The target was the molybdopterin synthase catalytic subunit from Planctomycetota: MNGSAPDSEPSRPQDRIDVAIEPGGLVPSDPATFQREEEAIGGECVFRGRTRPELHPEHGALLALDYESHPTLALQSLRTIATDVVTTFGLTALSIRHASGPVAIGETSVEIVAIAGHRDAAFGGCREAIDRLKRETPIWKRERWTETTTWSDAATPIESPGHEHGENP

The starting nanobody, numbered sequentially, was: EVQLQASGGGLVQPGGSLRLSCAASGITVSDYFMSWYRQAPGKQREVVATITIGGTPLYQDSVEGRFTISRDMAKNTVYLQMNSLKPEDTAVYFCNAIKEEDGLLDYWGQGTQVTVSS

Predicted structure:
Amino acid sequence: MNGSAPDSEPSRPQDRIDVAIEPGGLVPSDPATFQREEEAIGGECVFRGRTRPELHPEHGALLALDYESHPTLALQSLRTIATDVVTTFGLTALSIRHASGPVAIGETSVEIVAIAGHRDAAFGGCREAIDRLKRETPIWKRERWTETTTWSDAATPIESPGHEHGENP
Amino acid sequence: EVQLQASGGGLVQPGGSLRLSCAASGITVSDYFMSWYRQAPGKQREVVATITIGGTPLYQDSVEGRFTISRDMAKNTVYLQMNSLKPEDTAVYFCNAIKEEDGLLDYWGQGTQVTVSS
């Protein structure tokens, strides 16, 4: 190779950030995806949100979570979050992946991987990313239960109050 | 009882501007993802813009740079400022409120018609 320059595209912010919305429960990321031979990496923090079993007295057992999103807007939000967090915490890399559609018991709905030179930055970045995702990303879950009636599809009307028979005037 | 009252639609020429309003009662707009959707004749309803609980605006590619979503906490109202309007923006516009908490309740306002034609 000519010694003038190796390919240096990995220094761009987009090359340090990987955001995705994927159908179904997430497969854990390949650890080799985050290795960077030329950078001093001392901390890696991984967060995974998983669907845990639940029992409800009237709805029965939780079967799955269905994640709805506006994919374009959700990716826009994830990219903004990732860019801000990488900059604020000085991360070497940050990956944010979130499931769409059904996620079964025990499957992973969100995975965040934060890579940094030291552990404090990795922990801080990972925590900030998940906290902002919950506030800033238009992704929502619906619960499916064994006994269920779930929320109606296409329900748009003005609700009648179920409040009751208070005293008449 | 939650009500979202959308208004501000009308007939406008290409290149013109309109401002839509969604006045909310029964909820506080900063507790919800507040969105504007539109539905053109014969097409599916699509999201146009969202303002997140944290106040960050998000836009579909086709409207970014032309539309601005905002909220006024004192009036509990969400706005969509639509500039540089094009005929393809012709649709009925709806406001929506949703949050994940407590089983994914969402609320819809009645639509307001926007017509862009010469």

All structures and binding outcomes here were computed, not measured.

## Step 1: Positions 33 and 50

We began with F to A at position 33 and T to I at position 50. In CDR1, F33 lay against the target's R135 through P138 and W140, while T50 in CDR2 grazed target L73. The pair was predicted to be severely damaging, and the binder could not be placed reliably. Losing the ring probably removed useful packing, though either mutation could have been responsible.

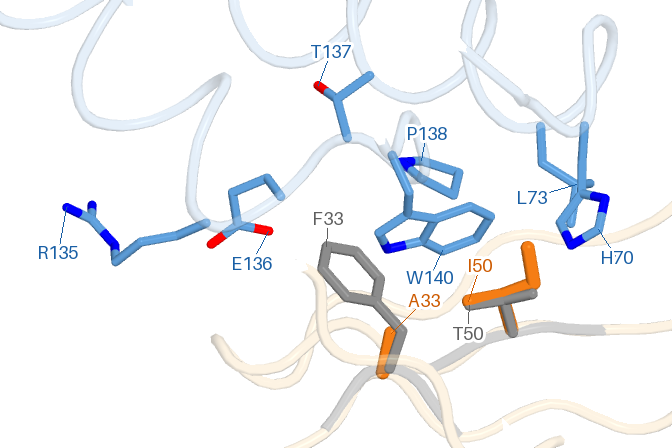
F to A at position 33 and T to I at position 50, with old side chains gray, new ones orange, and target residues including L73 and W140 blue. Only one of the repeated predictions is pictured each time, with dashes for its possible hydrogen bonds; the description keeps to bonds found in a majority of the models.

## Step 2: Positions 57 and 103

Next came P to L at position 57, which brushed target Q76, and G to P at position 103, a CDR3 site without a steady partner. Predicted binding was far weaker, with no dependable structure. Removing one proline and adding another may have disturbed the loops' shapes.

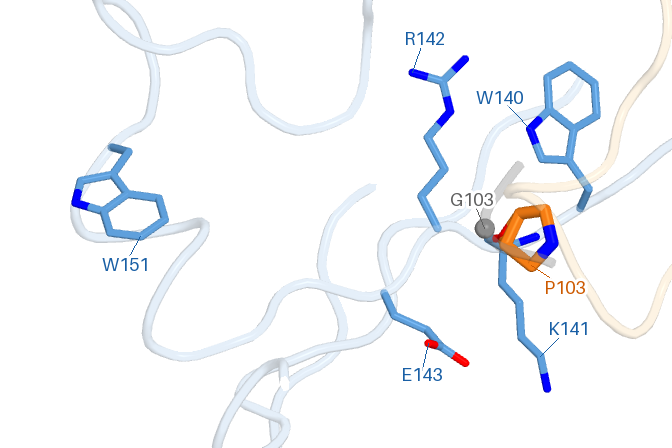
G to P at position 103, near target W140 through E143.

## Step 3: Positions 100 and 104

This step combined E to Y at position 100 with L to K at position 104. The glutamate had touched target K141, and the leucine target W140 and R142. A predicted loss followed, so the starting design remained our template. The new arrangement was uncertain, but lysine's charge may have been unwelcome beside the tryptophan.

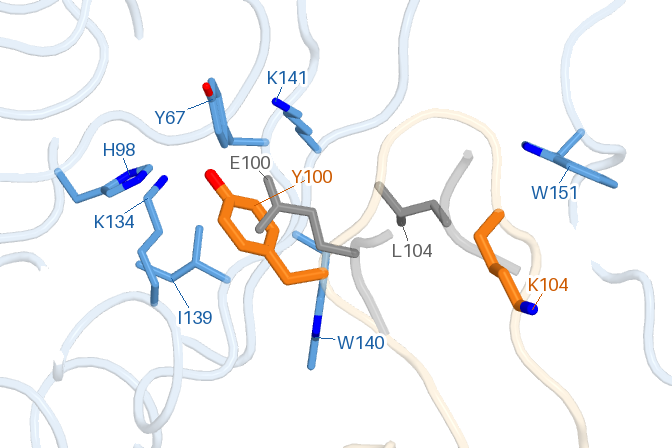
E to Y at position 100 and L to K at position 104, with target W140 and K141.

## Step 4: Positions 33 and 100

Now consider F to L at position 33 with E to Q at position 100. The ring had covered the target's R135 through P138 and W140, and the glutamate had met its K141. The modelled interaction got much stronger, and this became the template.

The binder shifted, with L33 retaining target P138 and W140. Q100 lay against target W140, hydrogen-bonded to the backbone of T137 and I139, and paired backbones with K141. The binder's T52 and G54 gained bonds to target R135's backbone. Unlike glutamate, glutamine can donate hydrogen bonds to carbonyls, which plausibly helped, although neither mutation was tested alone.

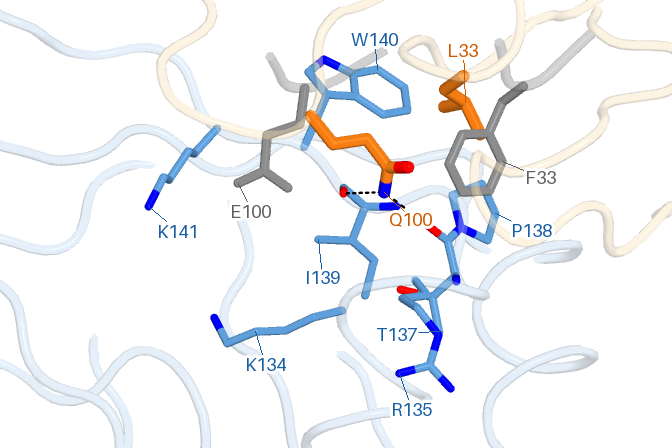
F to L at position 33 and E to Q at position 100, beside target T137 through K141.

## Step 5: Positions 35 and 53

On that template came S to D at position 35 and I to L at position 53. The serine had hydrogen-bonded to target H70, and the isoleucine had leaned on target R135. By the model, this variant was much less likely to bind. Its contacts were unresolved, but burying aspartate's charge could have been costly.

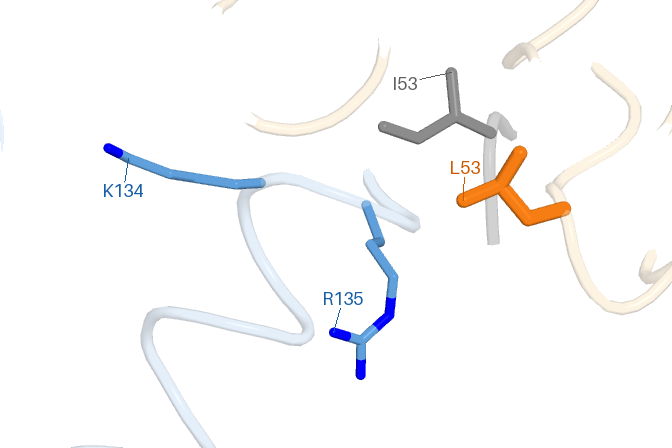
I to L at position 53, with target K134 and R135.

## Step 6: Positions 103 and 104

The mutations were G to N at position 103, which skimmed target K141 through E143, and L to G at position 104, which rested on E143. The predicted loss was large, and no trustworthy complex emerged. Relocating the glycine perhaps changed where CDR3 could bend.

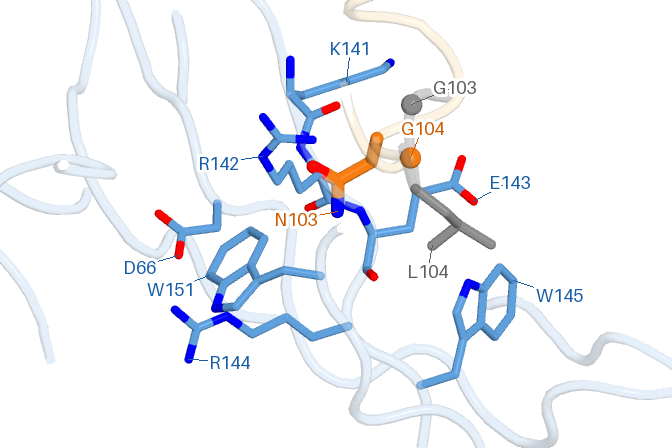
G to N at position 103 and L to G at position 104, near target K141 through W145.

## Step 7: Positions 54 and 104

G to E at position 54 accompanied L to F at position 104. The glycine had shared a backbone hydrogen bond with target R135, while the leucine contacted target E143. The modelled interaction got far weaker, leaving the binder's placement unclear. Either larger side chain might have crowded the interface.

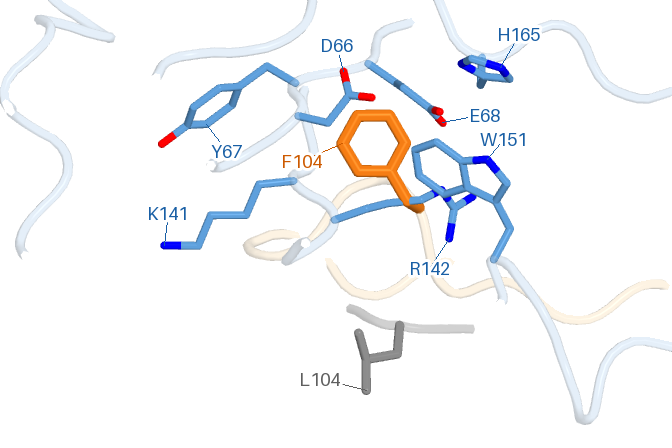
L to F at position 104, with target K141, R142 and W151.

## Step 8: Positions 53 and 100

Then came I to G at position 53, beside target R135, and Q to F at position 100, which bonded to the target backbone at T137, I139 and K141. This was predicted to be highly damaging. No reliable geometry resulted, but losing glutamine's amide and isoleucine's packing offered a likely explanation.

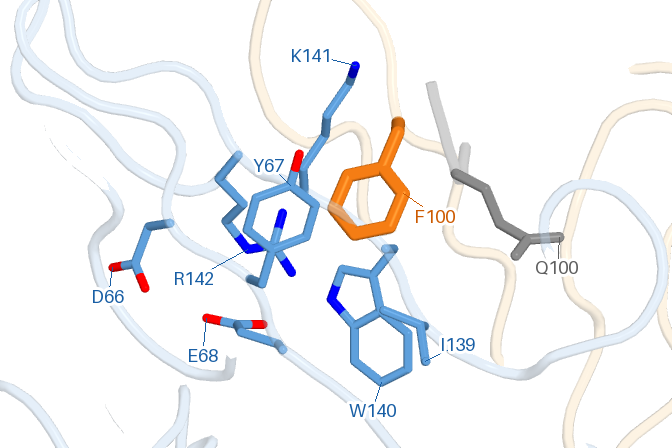
Q to F at position 100, near target I139 through R142.

## Step 9: Positions 35 and 105

This step made S to R at position 35 and L to A at position 105. The serine had bonded to target H70, and the leucine had touched target A154. Predicted binding was much weaker, without a credible arrangement. Like aspartate earlier, arginine may have been a poor substitute for a small, neutral residue, though both came with another mutation.

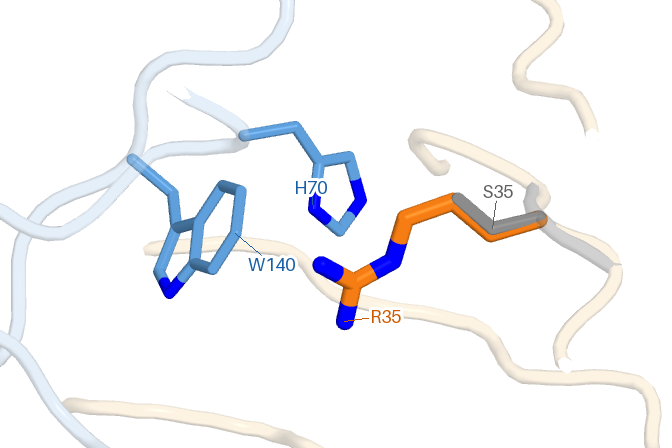
S to R at position 35, with target H70 and W140.

## Step 10: Positions 103 and 104

Here G to N at position 103 joined L to F at position 104. The glycine had lightly touched target K141 through E143, and the leucine had sat against E143. The result was a large predicted loss.

N103 made hydrogen bonds with target K141 and R142, but F104 only grazed E143. The binder also shifted, and its T52 and G54 lost their bonds to target R135. New contacts in one loop apparently came at another loop's expense.

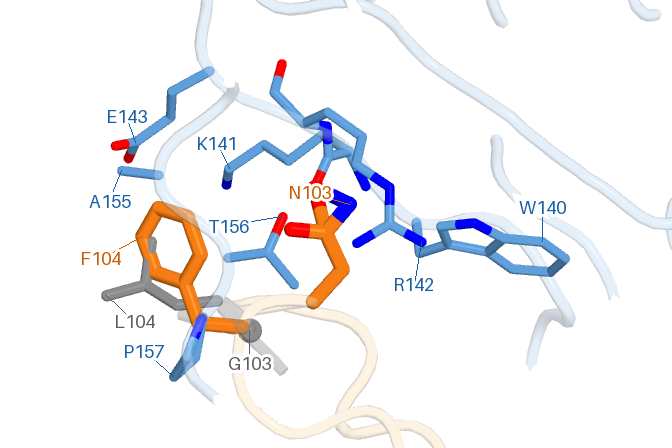
G to N at position 103 and L to F at position 104, beside target K141 through E143.

## Step 11: Positions 59 and 104

Next were Y to I at position 59, which brushed target L73 and Q76, and L to A at position 104, which contacted target E143. The pair was predicted to be advantageous and was carried forward.

I59's backbone bonded to target Q76, and neighbouring Q60 reached target L73. A104 touched target R142 and paired backbones with K141, while the binder's Q100 lost that pairing. Since the new bonds used main-chain atoms, the smaller side chains may simply have allowed a closer approach.

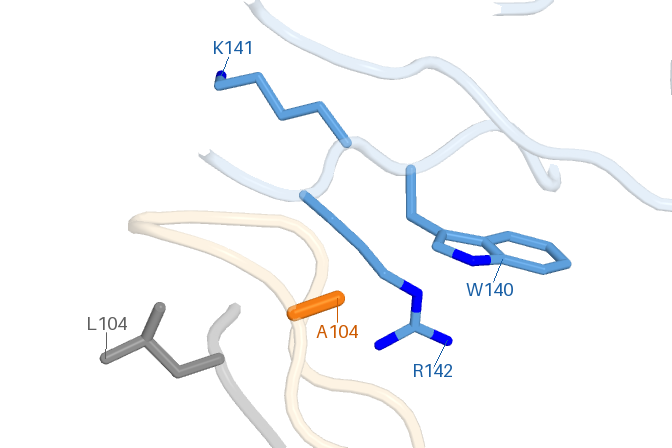
L to A at position 104, with target W140 through R142.

## Step 12: Positions 52 and 98

T to L at position 52 came with I to V at position 98. The threonine had bonded to target R135's backbone and touched E136 and T137, while the isoleucine met target W140. The model judged binding far less likely and found no convincing placement. Losing the hydroxyl, thinning the packing against tryptophan, or both could explain this.

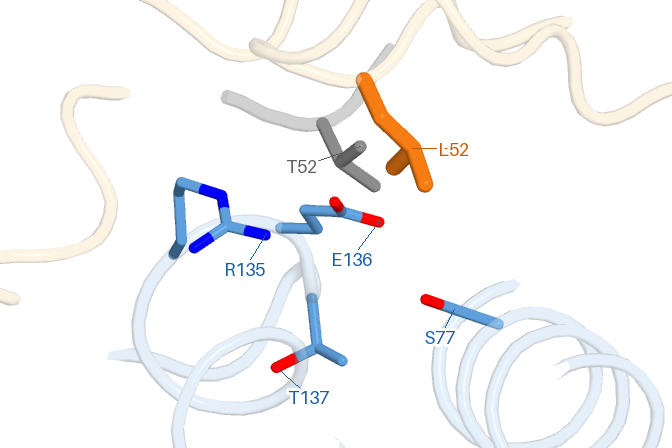
T to L at position 52, near target R135 through T137.

## Step 13: Positions 50 and 101

The next mutations were T to V at position 50, against target H70, and E to D at position 101, just within reach of target K141. Predicted binding was stronger, giving a new template.

The binder shifted and V50 met target L73, while D101 stayed peripheral. The binder's Q100 regained its backbone bond to target K141, and G103's backbone bonded to K141 and R142. Meanwhile, binder S35 and I59 lost their hydrogen bonds, and Q60 left target L73. Replacing a hydroxyl with a methyl plausibly suited that leucine, though the mutations came together.

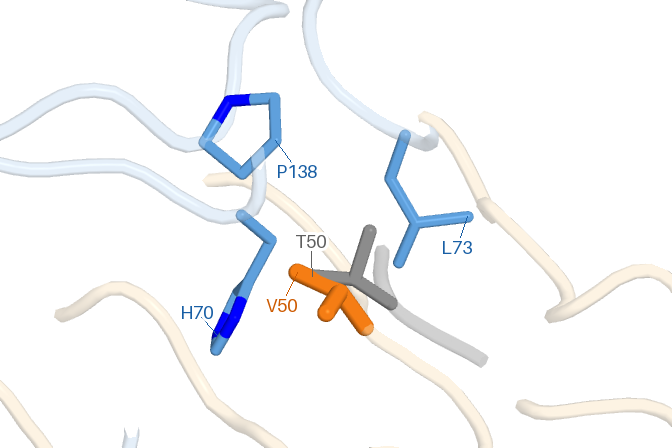
T to V at position 50, with target H70, L73 and P138.

## Step 14: Positions 53 and 100

I to R at position 53 was paired with Q to F at position 100. The isoleucine had rested on target R135, and the glutamine had touched target W140 and bonded to the nearby backbone. The predicted loss was severe, and the geometry uncertain. Phenylalanine again removed the amide, and the new arginine may have repelled R135.

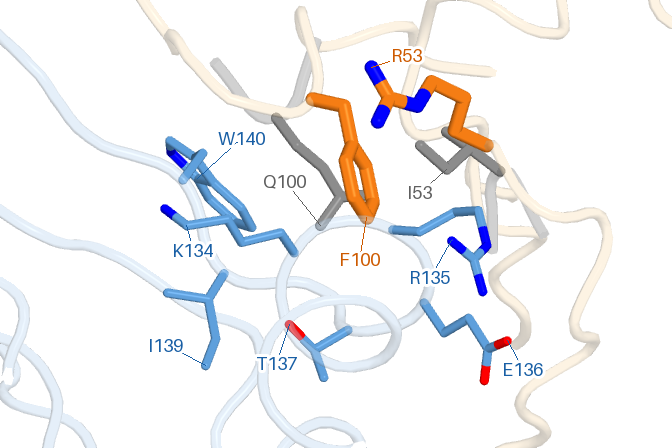
I to R at position 53 and Q to F at position 100, near target R135 and W140.

## Step 15: Positions 101 and 106

This step made D to E at position 101 and D to E at position 106. D101 had grazed target K141, while D106 formed a salt bridge with target R142 and a hydrogen bond with H165. The pair was predicted to be tolerated, with essentially no change, so the template stayed.

E101 remained marginal, and E106 kept the salt bridge but lost the hydrogen bond. Charge seemingly mattered more than length. The harmless reversal at 101 also hinted that V50 drove step 13.

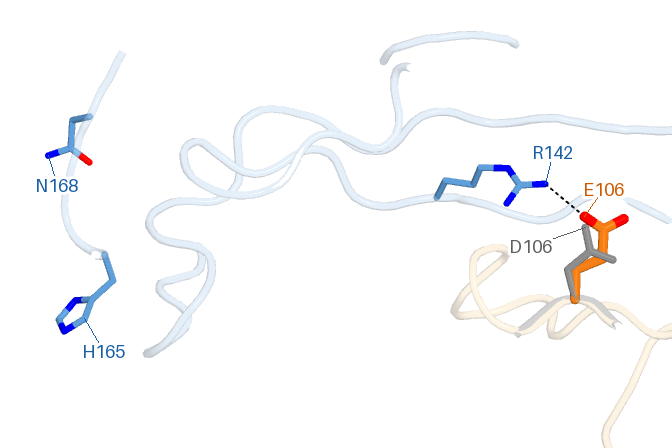
D to E at position 106, with target R142 and H165.

## What the predictions favored

The best design came from step 13, with predicted binding far stronger than at the start. It carried L33, V50, I59, Q100, D101 and A104: EVQLQASGGGLVQPGGSLRLSCAASGITVSDYLMSWYRQAPGKQREVVAVITIGGTPLIQDSVEGRFTISRDMAKNTVYLQMNSLKPEDTAVYFCNAIKQDDGALDYWGQGTQVTVSS

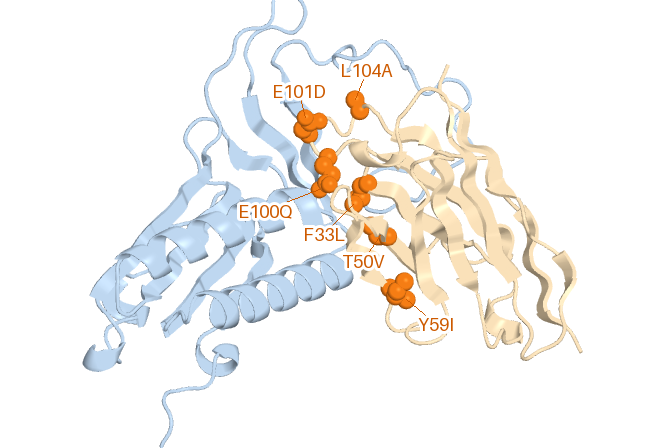
The final complex, with the target pale blue, the binder pale orange and the mutated side chains as orange spheres.

The predictions favored hydrogen bonds to the target's backbone from R135 to K141, supplied by the binder's Q100 amide, T52 hydroxyl, and G54 and G103 backbones. Hydrophobic binder residues surrounded these: L33 and I98 on target W140, I53 along target R135, and V47, V50 and L58 on target L73. The binder's Y37 bonded to target H70, and either acid at position 106 paired with target R142. At position 104, the favored design had a small alanine, ending against target W151.

Disfavored variants included those with aromatics at binder position 100, charges at 35, alanine at 33, lysine, glycine or phenylalanine at 104, or replacements at 52 through 54 or 103. Because every step changed a pair of residues, these were choices to be wary of rather than individually established causes.